Tuning an antibody against an AlpA family regulator

The target was an AlpA family transcriptional regulator from Sphaerotilaceae, possibly just one domain of the protein. Its site combined helix, strand and loop, and was rich in positively charged side chains. Every structure and binding outcome here is a computed prediction, and none came from an assay.

Target sequence: MSAVNPSASGPEAKPRKTTAQPLHAAQIQDALLKLQTVSALTGLGKTSIYERIKTGEFKPVRLGTRCTRFRASDVNAWLQAQGK

Starting antibody Fv: VH: QVQLLESGGKLVKPGGSLRLSCAASGFSLDGYNMIWIRQAPGKGLEWISYISPISDFIIYADSLMGRFTISRDNAKNSLYLQMNSLRTEDTAVYYCARLDDYDDSEDPEIYGLNHWGQGTLVTVSS VL: DIVMTQSPLSLPVTPGEPASISCRSSQSLLDSDGNTQLEWYLQKPGQSPQLLIYLVSNRYSGVPDRFSGSGSGTDFTLKISRVEAEDAGVYYCMQGRQDPHTFGGGTKVEIK

Folding the sequences together gives this model.
């Protein structure tokens, strides 16, 4: 009986549970970006993003204990500063 | 190995104060949300306080009525709960727990309240 | 606050038989990202709670496949297909949809 794994994609890795935000959301001024989106746009991992929160380089928007966001304008300003 | 260890629970009189500690080992606290949860004897679980990784966002259950203060010292890898104006209904085992939220994580193995301490008993009695 | 109501309060079970625990929330647990923020915890006698199920139906690492979660909106169920002696304890549902996070009152599973 081969079709009896209804909840998992396979034995090697669990599927991601976080709903991805479309990357074009970063083009909207004042859009609130998920950490995943910031990671995809900047190339930074979670640890590196948190280090920049500590320094004030990234300013999180805390909407709840399970809901942290980042303003697109802040992320884009950071990207422009790196592109020089 | 991730471990959390609460300490400081003891017998105190009503109106007294007590500070609980939660020492973390096997991971660095500074990347994680932390929560205090309590359980009165023979009763269910009650979420009581939350603190973000850099202490910029803190929430308390309304039942605490401003009497408790959560804090962290990431350099000492420790979480604290300062309890003031203690009442008999504060008698409970107090747990610290690490809150992992997949929304903030690239690692699919990090979810929910996946690590709890063993608890420390606070008894408030005349 | 979101109220979480569990039933039954006590559930005696013969080893090898199924068990089913119900949890109902006073509001939908579906968030704006399409995730339903419902978790199940087990507290075995003398132990700290441990995570069993997250996001309604996903087993946490190391949780046996006899545990399954289901439901949507406000109605949720934890099932144990064949109860073992080690499954004894108090089961709690918890919502993470709103702060403060809130637990159900617990269901004590006892092995007969």
């Amino acid at each position: 009986m081969s079709a009896v794994n209804p909840s998992a994609s396979g034995p090697e890795a669990k599927p991601r549970k976080t709903t991805a935000q479309p990357l074009h959301a970063a083009q909207i001024q004042d859009a609130l970006l998920k950490l995943q989106t910031v990671s995809a746009l900047t190339g930074l991992g979670k640890t590196s993003i948190y280090e920049r929160i500590k320094t004030g380089e990234f300013k999180p928007v805390r909407l709840g204990t399970r809901c942290t966001r980042f303003r697109a304008s802040d992320v884009n300003a950071w990207l422009q500063a790196q592109g020089k | 190995q991730v471990q959390l260890l609460e300490s400081g629970g003891k017998l105190v009189k009503p109106g007294g104060s007590l500070r609980l500690s939660c020492a973390a080992s096997g991971f660095s606290l500074d990347g994680y949300n932390m929560i205090w949860i309590r359980q009165a004897p023979g009763k269910g679980l009650e979420w009581i306080s939350y603190i973000s990784p850099i202490s910029d966002f803190i929430i308390y259950a309304d039942s605490l009525m401003g009497r408790f203060t959560i804090s962290r010292d990431n350099a000492k890898n420790s979480l604290y709960l300062q309890m003031n104006s203690l009442r008999t209904e504060d008698t409970a085992v107090y747990y610290c727990a690490r809150l992992d939220d997949y929304d903030d994580s690239e690692d699919p193995e990090i979810y929910g309240l996946n690590h709890w301490g063993q608890g420390t008993l606070v008894t408030v009695s005349s | 606050d979101i109220v979480m109501t569990q039933s039954p309060l006590s559930l005696p079970v013969t080893p090898g038989e199924p068990a089913s625990i119900s949890c109902r929330s006073s509001q939908s647990l579906l968030d704006s990202d399409g995730n339903t923020q419902l978790e199940w915890y087990l507290q075995k006698p003398g132990q700290s709670p441990q995570l069993l199920i997250y996001l309604v139906s996903n087993r946490y690492s190391g949780v046996p496949d006899r545990f399954s979660g289901s439901g949507s909106g406000t109605d949720f169920t934890l099932k144990i297909s064949r109860v073992e002696a080690e499954d004894a304890g108090v089961y709690y549902c918890m919502q993470g949809r709103q702060d403060p996070h809130t637990f159900g009152g617990g269901t004590k599973v006892e092995i007969k």

Residues are numbered sequentially along each chain, and the antibody's are marked heavy or light. In the starting model, heavy Asp30, Asp56 and Asp103 formed salt bridges with target Lys54, Arg62 and Arg69, respectively. Light Asp99 hydrogen-bonded to target Thr65, while light Gln37 and Glu39 held target Arg66. Each design was built on the running best, initially this antibody, and compared with it.

Design 1. Asparagine in place of heavy Asp30, with methionine in place of light Leu55, left predicted binding about as it was. Asp30's salt bridge to target Lys54 gave way to a faint contact with target Glu51, and Met55 only grazed target Lys17. The bridge may have been dispensable, or its loss offset. Neither mutation was kept.

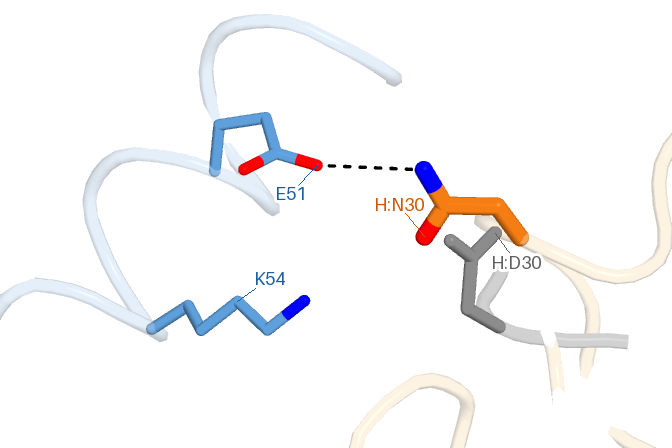
Asparagine in place of heavy Asp30 beside target Glu51 and Lys54, with the old side chain gray, the new one orange and target residues blue. Only one of the repeated predictions is pictured each time, with dashes for its possible hydrogen bonds; the text counts only contacts that most of the models share.

Design 2. The change to histidine in place of light Asn58 and isoleucine in place of light Tyr60 was roughly neutral for predicted binding. Neither original CDR-L2 residue had a lasting contact with the target. His58 settled against target Pro15, apparently too small a gain to matter, and Ile60 stayed clear. The running best stood.

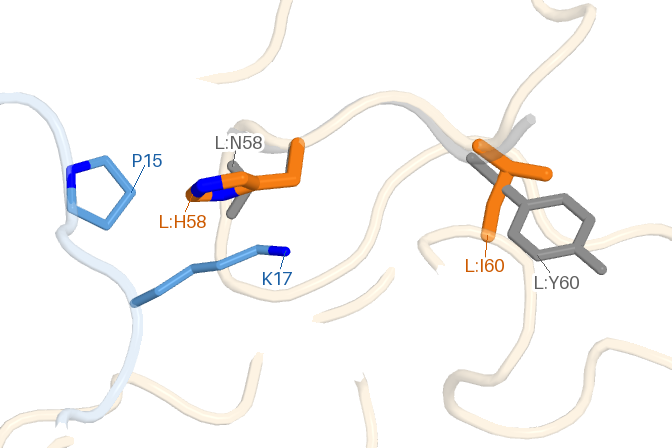
Histidine in place of light Asn58 and isoleucine in place of light Tyr60 near target Pro15 and Lys17, with the old binder overlaid on the new pose.

Design 3. When glutamate in place of light Tyr54 and tryptophan in place of light Asp99 were introduced, predicted binding declined. The complex could not be modelled reliably. Framework Tyr54 had only brushed target Lys14, but Asp99 in CDR-L3 had hydrogen-bonded to the side chain and backbone of target Thr65. A bulky indole probably could not reproduce that grip, though the mutations were not separated. Both were dropped.

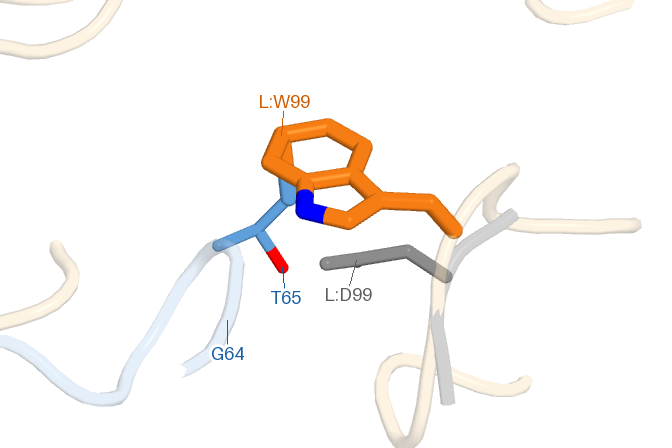
Tryptophan in place of light Asp99, with target Gly64 and Thr65.

Design 4. In heavy CDR-H3, asparagine in place of Asp101, proline in place of Tyr102 and aspartate in place of both Glu106 and Glu109 strengthened predicted binding. The pose shifted. Pro102 rested on target Arg16, where tyrosine had merely skimmed target Lys17 and Thr18, and Asp106 gained a salt bridge to target Lys46. Asn101 touched target Arg66 more lightly than aspartate had, Asp109 grazed target Ala13, and light Asp33 added hydrogen bonds to target Thr19. A reshaped loop may have seated both chains better. All four mutations entered the running best.

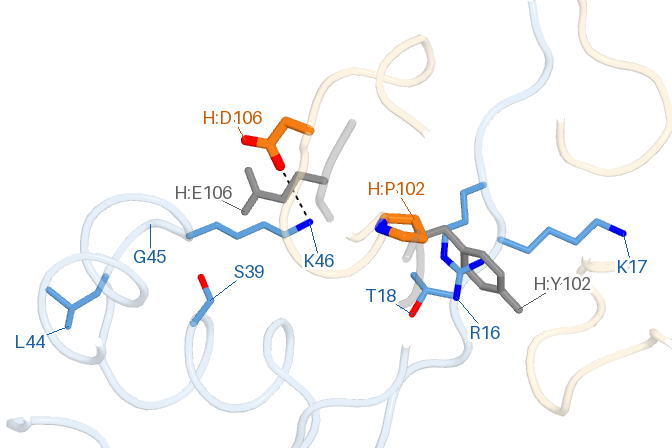
Proline in place of heavy Tyr102 and aspartate in place of heavy Glu106, with target residues including Arg16, Lys17, Thr18 and Lys46.

Design 5. The change to glutamate in place of heavy Ser52 and light Tyr54, asparagine in place of heavy Asp56 and glutamine in place of light Asn58 hurt predicted binding. Glu52 took over the salt bridge to target Arg62 as Asn56 let go. Glu54 made no lasting contact, and Gln58 traded a hydrogen bond to target Lys14's backbone for packing on target Pro15. Bridges to target Lys54 and Lys46 also vanished, suggesting that the losses outweighed the relocated charge. Nothing was kept.

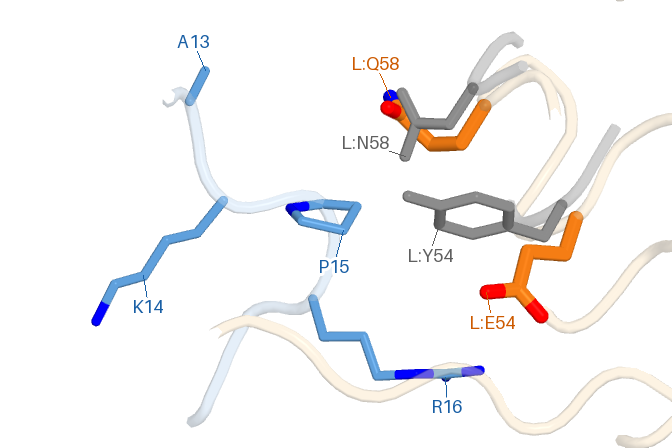
Glutamine in place of light Asn58 and glutamate in place of light Tyr54, with target Ala13 through Arg16.

Design 6. With glutamate in place of heavy Asp100 and asparagine in place of heavy Ser105, predicted binding improved. The contacts did not explain why: position 100 stayed off the target, and position 105 grazed target Lys46 before and after. Both CDR-H3 mutations were carried forward.

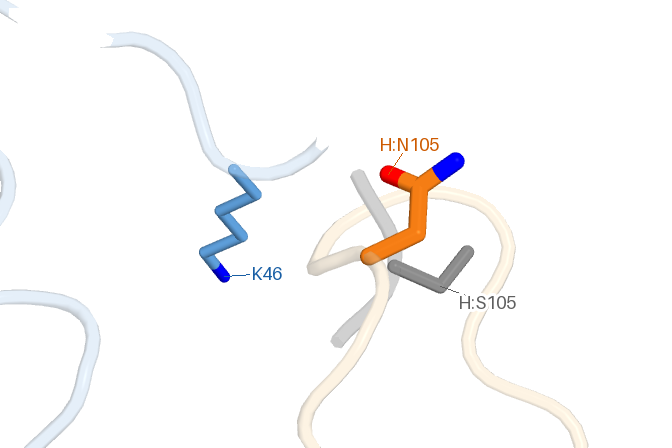
Asparagine in place of heavy Ser105, with target Lys46.

Design 7. Serine in place of heavy Pro53, with histidine in place of heavy Leu99, strengthened predicted binding. Leucine had hardly reached target Thr65 and Arg66, whereas histidine packed against both, plausibly because its compact, polar ring suited those polar neighbours. Ser53 gave up a faint contact with target Arg62, and heavy Asp30 stopped packing on target Lys54. The pair joined the running best, their separate effects unknown.

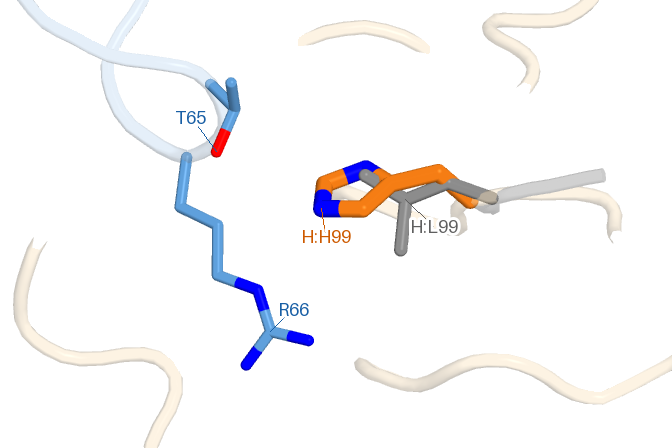
Histidine in place of heavy Leu99, with target Thr65 and Arg66.

Design 8. The change to phenylalanine in place of heavy Leu29 and glutamine in place of heavy Asn114 was about neutral for predicted binding. Neither position, in CDR-H1 and CDR-H3 respectively, engaged the target before or after. The running best was unchanged.

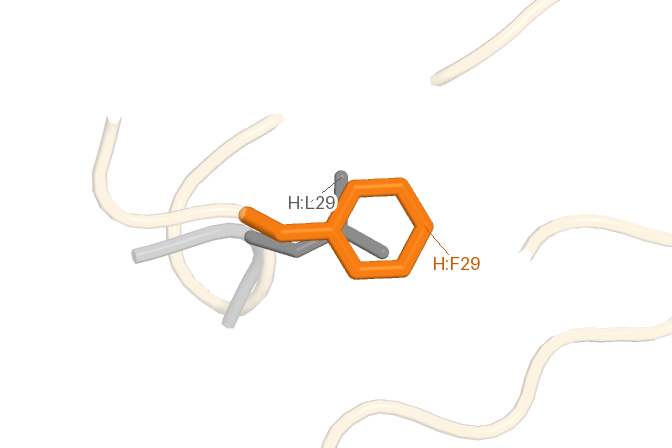
Phenylalanine in place of heavy Leu29, with no target residue near enough to draw.

Design 9. When aspartate in place of heavy Asn101, threonine in place of heavy Asp109, lysine in place of light Gly96 and asparagine in place of light Asp99 were introduced, predicted binding fell sharply. No dependable pose emerged. In the running best, Asn101 and Asp99 had hydrogen-bonded to target Thr65, and Asp109 had paired with target Arg16. Gly96 had lain beside target Arg66, where lysine would probably be crowded and repelled. Any of these could have contributed, and all were discarded.

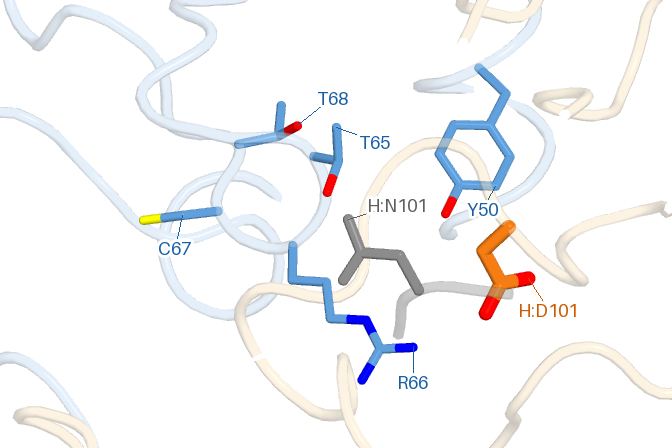
Aspartate in place of heavy Asn101, overlaid on the earlier design's pose, with target Tyr50 and Thr65 through Thr68.

Design 10. Lysine in place of heavy His99, alanine in place of light Leu55 and asparagine in place of light Gly96 greatly weakened predicted binding. Lys99 put a positive charge near target Arg66, a likely repulsion where histidine had packed. Ala55 lost leucine's contact with target Arg16. Although Asn96 packed against target Arg66, the pose moved, and heavy Asn101 and Pro102 lost their holds. None was retained.

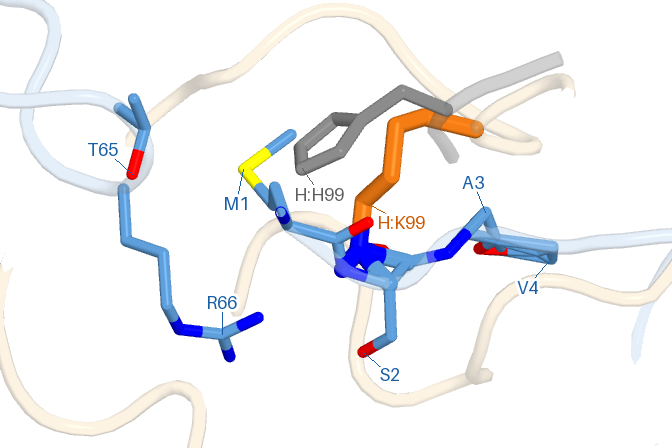
Lysine in place of heavy His99, with target residues including Thr65 and Arg66.

Design 11. The change to leucine in place of heavy Tyr50 and tyrosine in place of heavy Asp103 hurt predicted binding. Leu50 still met target Thr65. Tyr103 packed broadly against target Tyr50, Ile53, Pro60, Arg62 and Thr68, but surrendered aspartate's salt bridges to target Arg16 and Arg69 and its hydrogen bond to target Thr68's backbone. The pose shifted, and heavy Asn101 came away from target Thr65. The extra packing seemed a poor exchange for charge pairing, and both mutations were dropped.

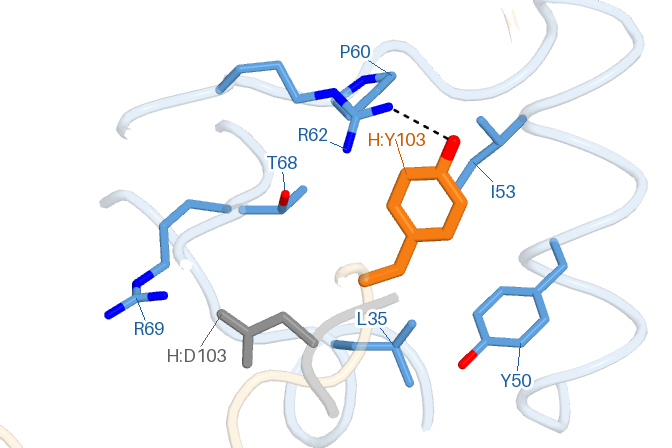
Tyrosine in place of heavy Asp103, with target residues including Tyr50, Ile53, Pro60, Arg62, Thr68 and Arg69.

Design 12. With tyrosine in place of both heavy His99 and light Gln37, and asparagine in place of heavy Gly112, predicted binding declined steeply. Tyr99 and Asn112 had no lasting target contact, and Tyr37 leaned on target Arg66 without glutamine's hydrogen bond. All three positions had bordered that arginine, so added bulk may have forced the accompanying shift in pose. New contacts elsewhere did not rescue it, and the running best stood.

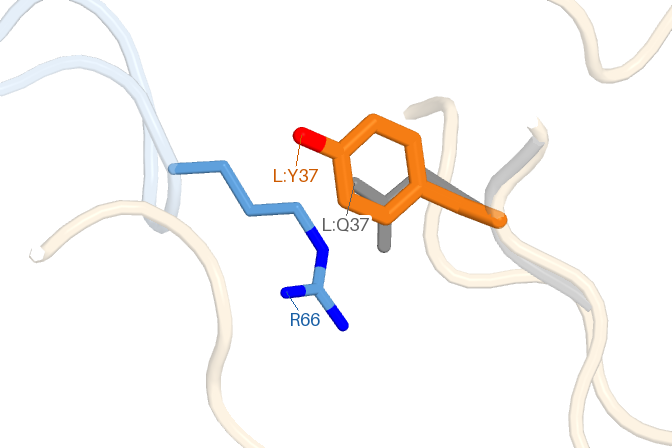
Tyrosine in place of light Gln37 beside target Arg66, with the old binder overlaid on the new pose.

Design 13. In the heavy chain, phenylalanine in place of Leu29, proline in place of Ile110 and glutamine in place of Asn114 strengthened predicted binding. Pro110 packed against target Pro15 and Arg16, which isoleucine had not engaged, and heavy Asp30 regained its packing on target Lys54. The other two mutations remained off the target and had been neutral in design 8, so the gain pointed to proline. Its ring may have both supplied a surface and steadied CDR-H3. All three were kept.

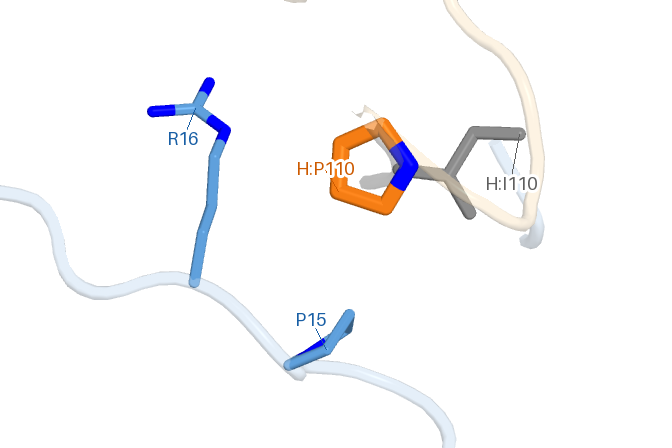
Proline in place of heavy Ile110, with target Pro15 and Arg16.

Design 14. The change to serine in place of heavy Asp56, leucine in place of heavy Phe57, alanine in place of light Gly34 and aspartate in place of light Asn35 badly hurt predicted binding. The model found no trustworthy pose. Asp56 had paired with target Arg62, Phe57 had covered target Arg62, Gly64 and Thr65, and Gly34 and Asn35 had hydrogen-bonded to target Lys17. Disturbing CDR-H2 and CDR-L1 together probably removed too much support. All were rejected.

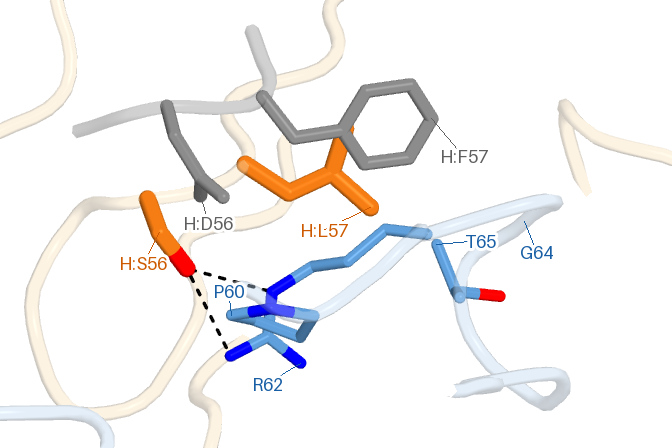
Leucine in place of heavy Phe57 and serine in place of heavy Asp56, with target Pro60, Arg62, Gly64 and Thr65.

Design 15. When arginine in place of heavy Ser52 and serine in place of heavy Asp106 were introduced, predicted binding dropped sharply. Again the pose was unresolved. Ser52 had sat at the edge of target Arg62, where another arginine could bring crowding and repulsion, while Asp106 had packed against target Tyr50. Neither mutation was kept.

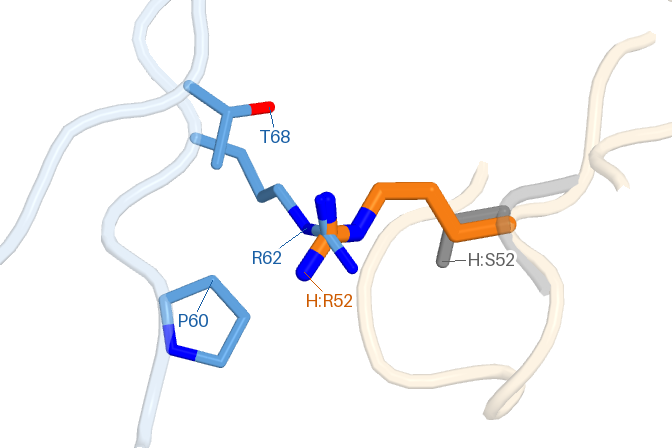
Arginine in place of heavy Ser52, overlaid on the earlier design's pose, with target Pro60, Arg62 and Thr68.

Design 13 was the overall best, with a confidently modelled interface and far better predicted binding than the start. It carried the mutations of designs 4, 6, 7 and 13, all in the heavy chain.

Final antibody: VH: QVQLLESGGKLVKPGGSLRLSCAASGFSFDGYNMIWIRQAPGKGLEWISYISSISDFIIYADSLMGRFTISRDNAKNSLYLQMNSLRTEDTAVYYCARHENPDDNDDPDPYGLQHWGQGTLVTVSS VL: DIVMTQSPLSLPVTPGEPASISCRSSQSLLDSDGNTQLEWYLQKPGQSPQLLIYLVSNRYSGVPDRFSGSGSGTDFTLKISRVEAEDAGVYYCMQGRQDPHTFGGGTKVEIK

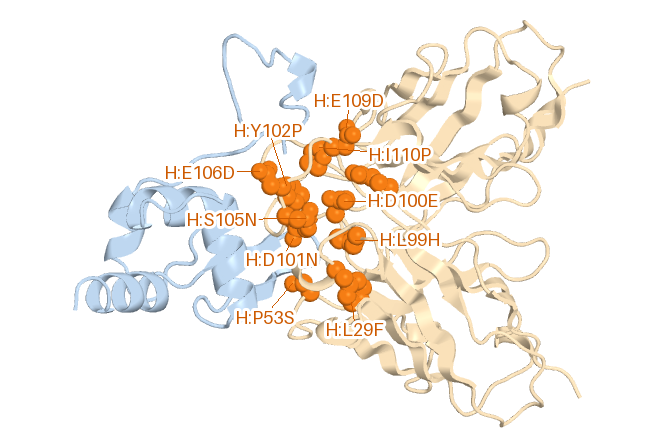
The whole final complex, with the target pale blue, the binder pale orange and side chains that differ from the start as orange spheres.

The predictions favored a close, polar fit around target Thr65 and Arg66, supplied by heavy His99 and Asn101 and light Gln37, Glu39 and Asp99. Around that centre they favored acidic partners for the target's positive charges: heavy Asp56 and Asp104 for Arg62, heavy Asp103 for Arg69, and light Asp33 for Lys34. Heavy Asp30's bridge to target Lys54 looked less essential. Packing came from prolines at heavy 102 and 110 against the target's Pro15 and Arg16 stretch, and from heavy Phe57 near target Gly64, while light Gly34 and Asn35 hydrogen-bonded to target Lys17.

The predictions disfavored positive charges beside the target's arginines, large aromatics crowding target Thr65 and Arg66, and replacing heavy Asp56, heavy Asp103 or light Asp99. Small residues at heavy 52 and light 96 also looked safest. Most of these lessons came from mutations made in groups, so they are firmer as patterns than as verdicts on single residues.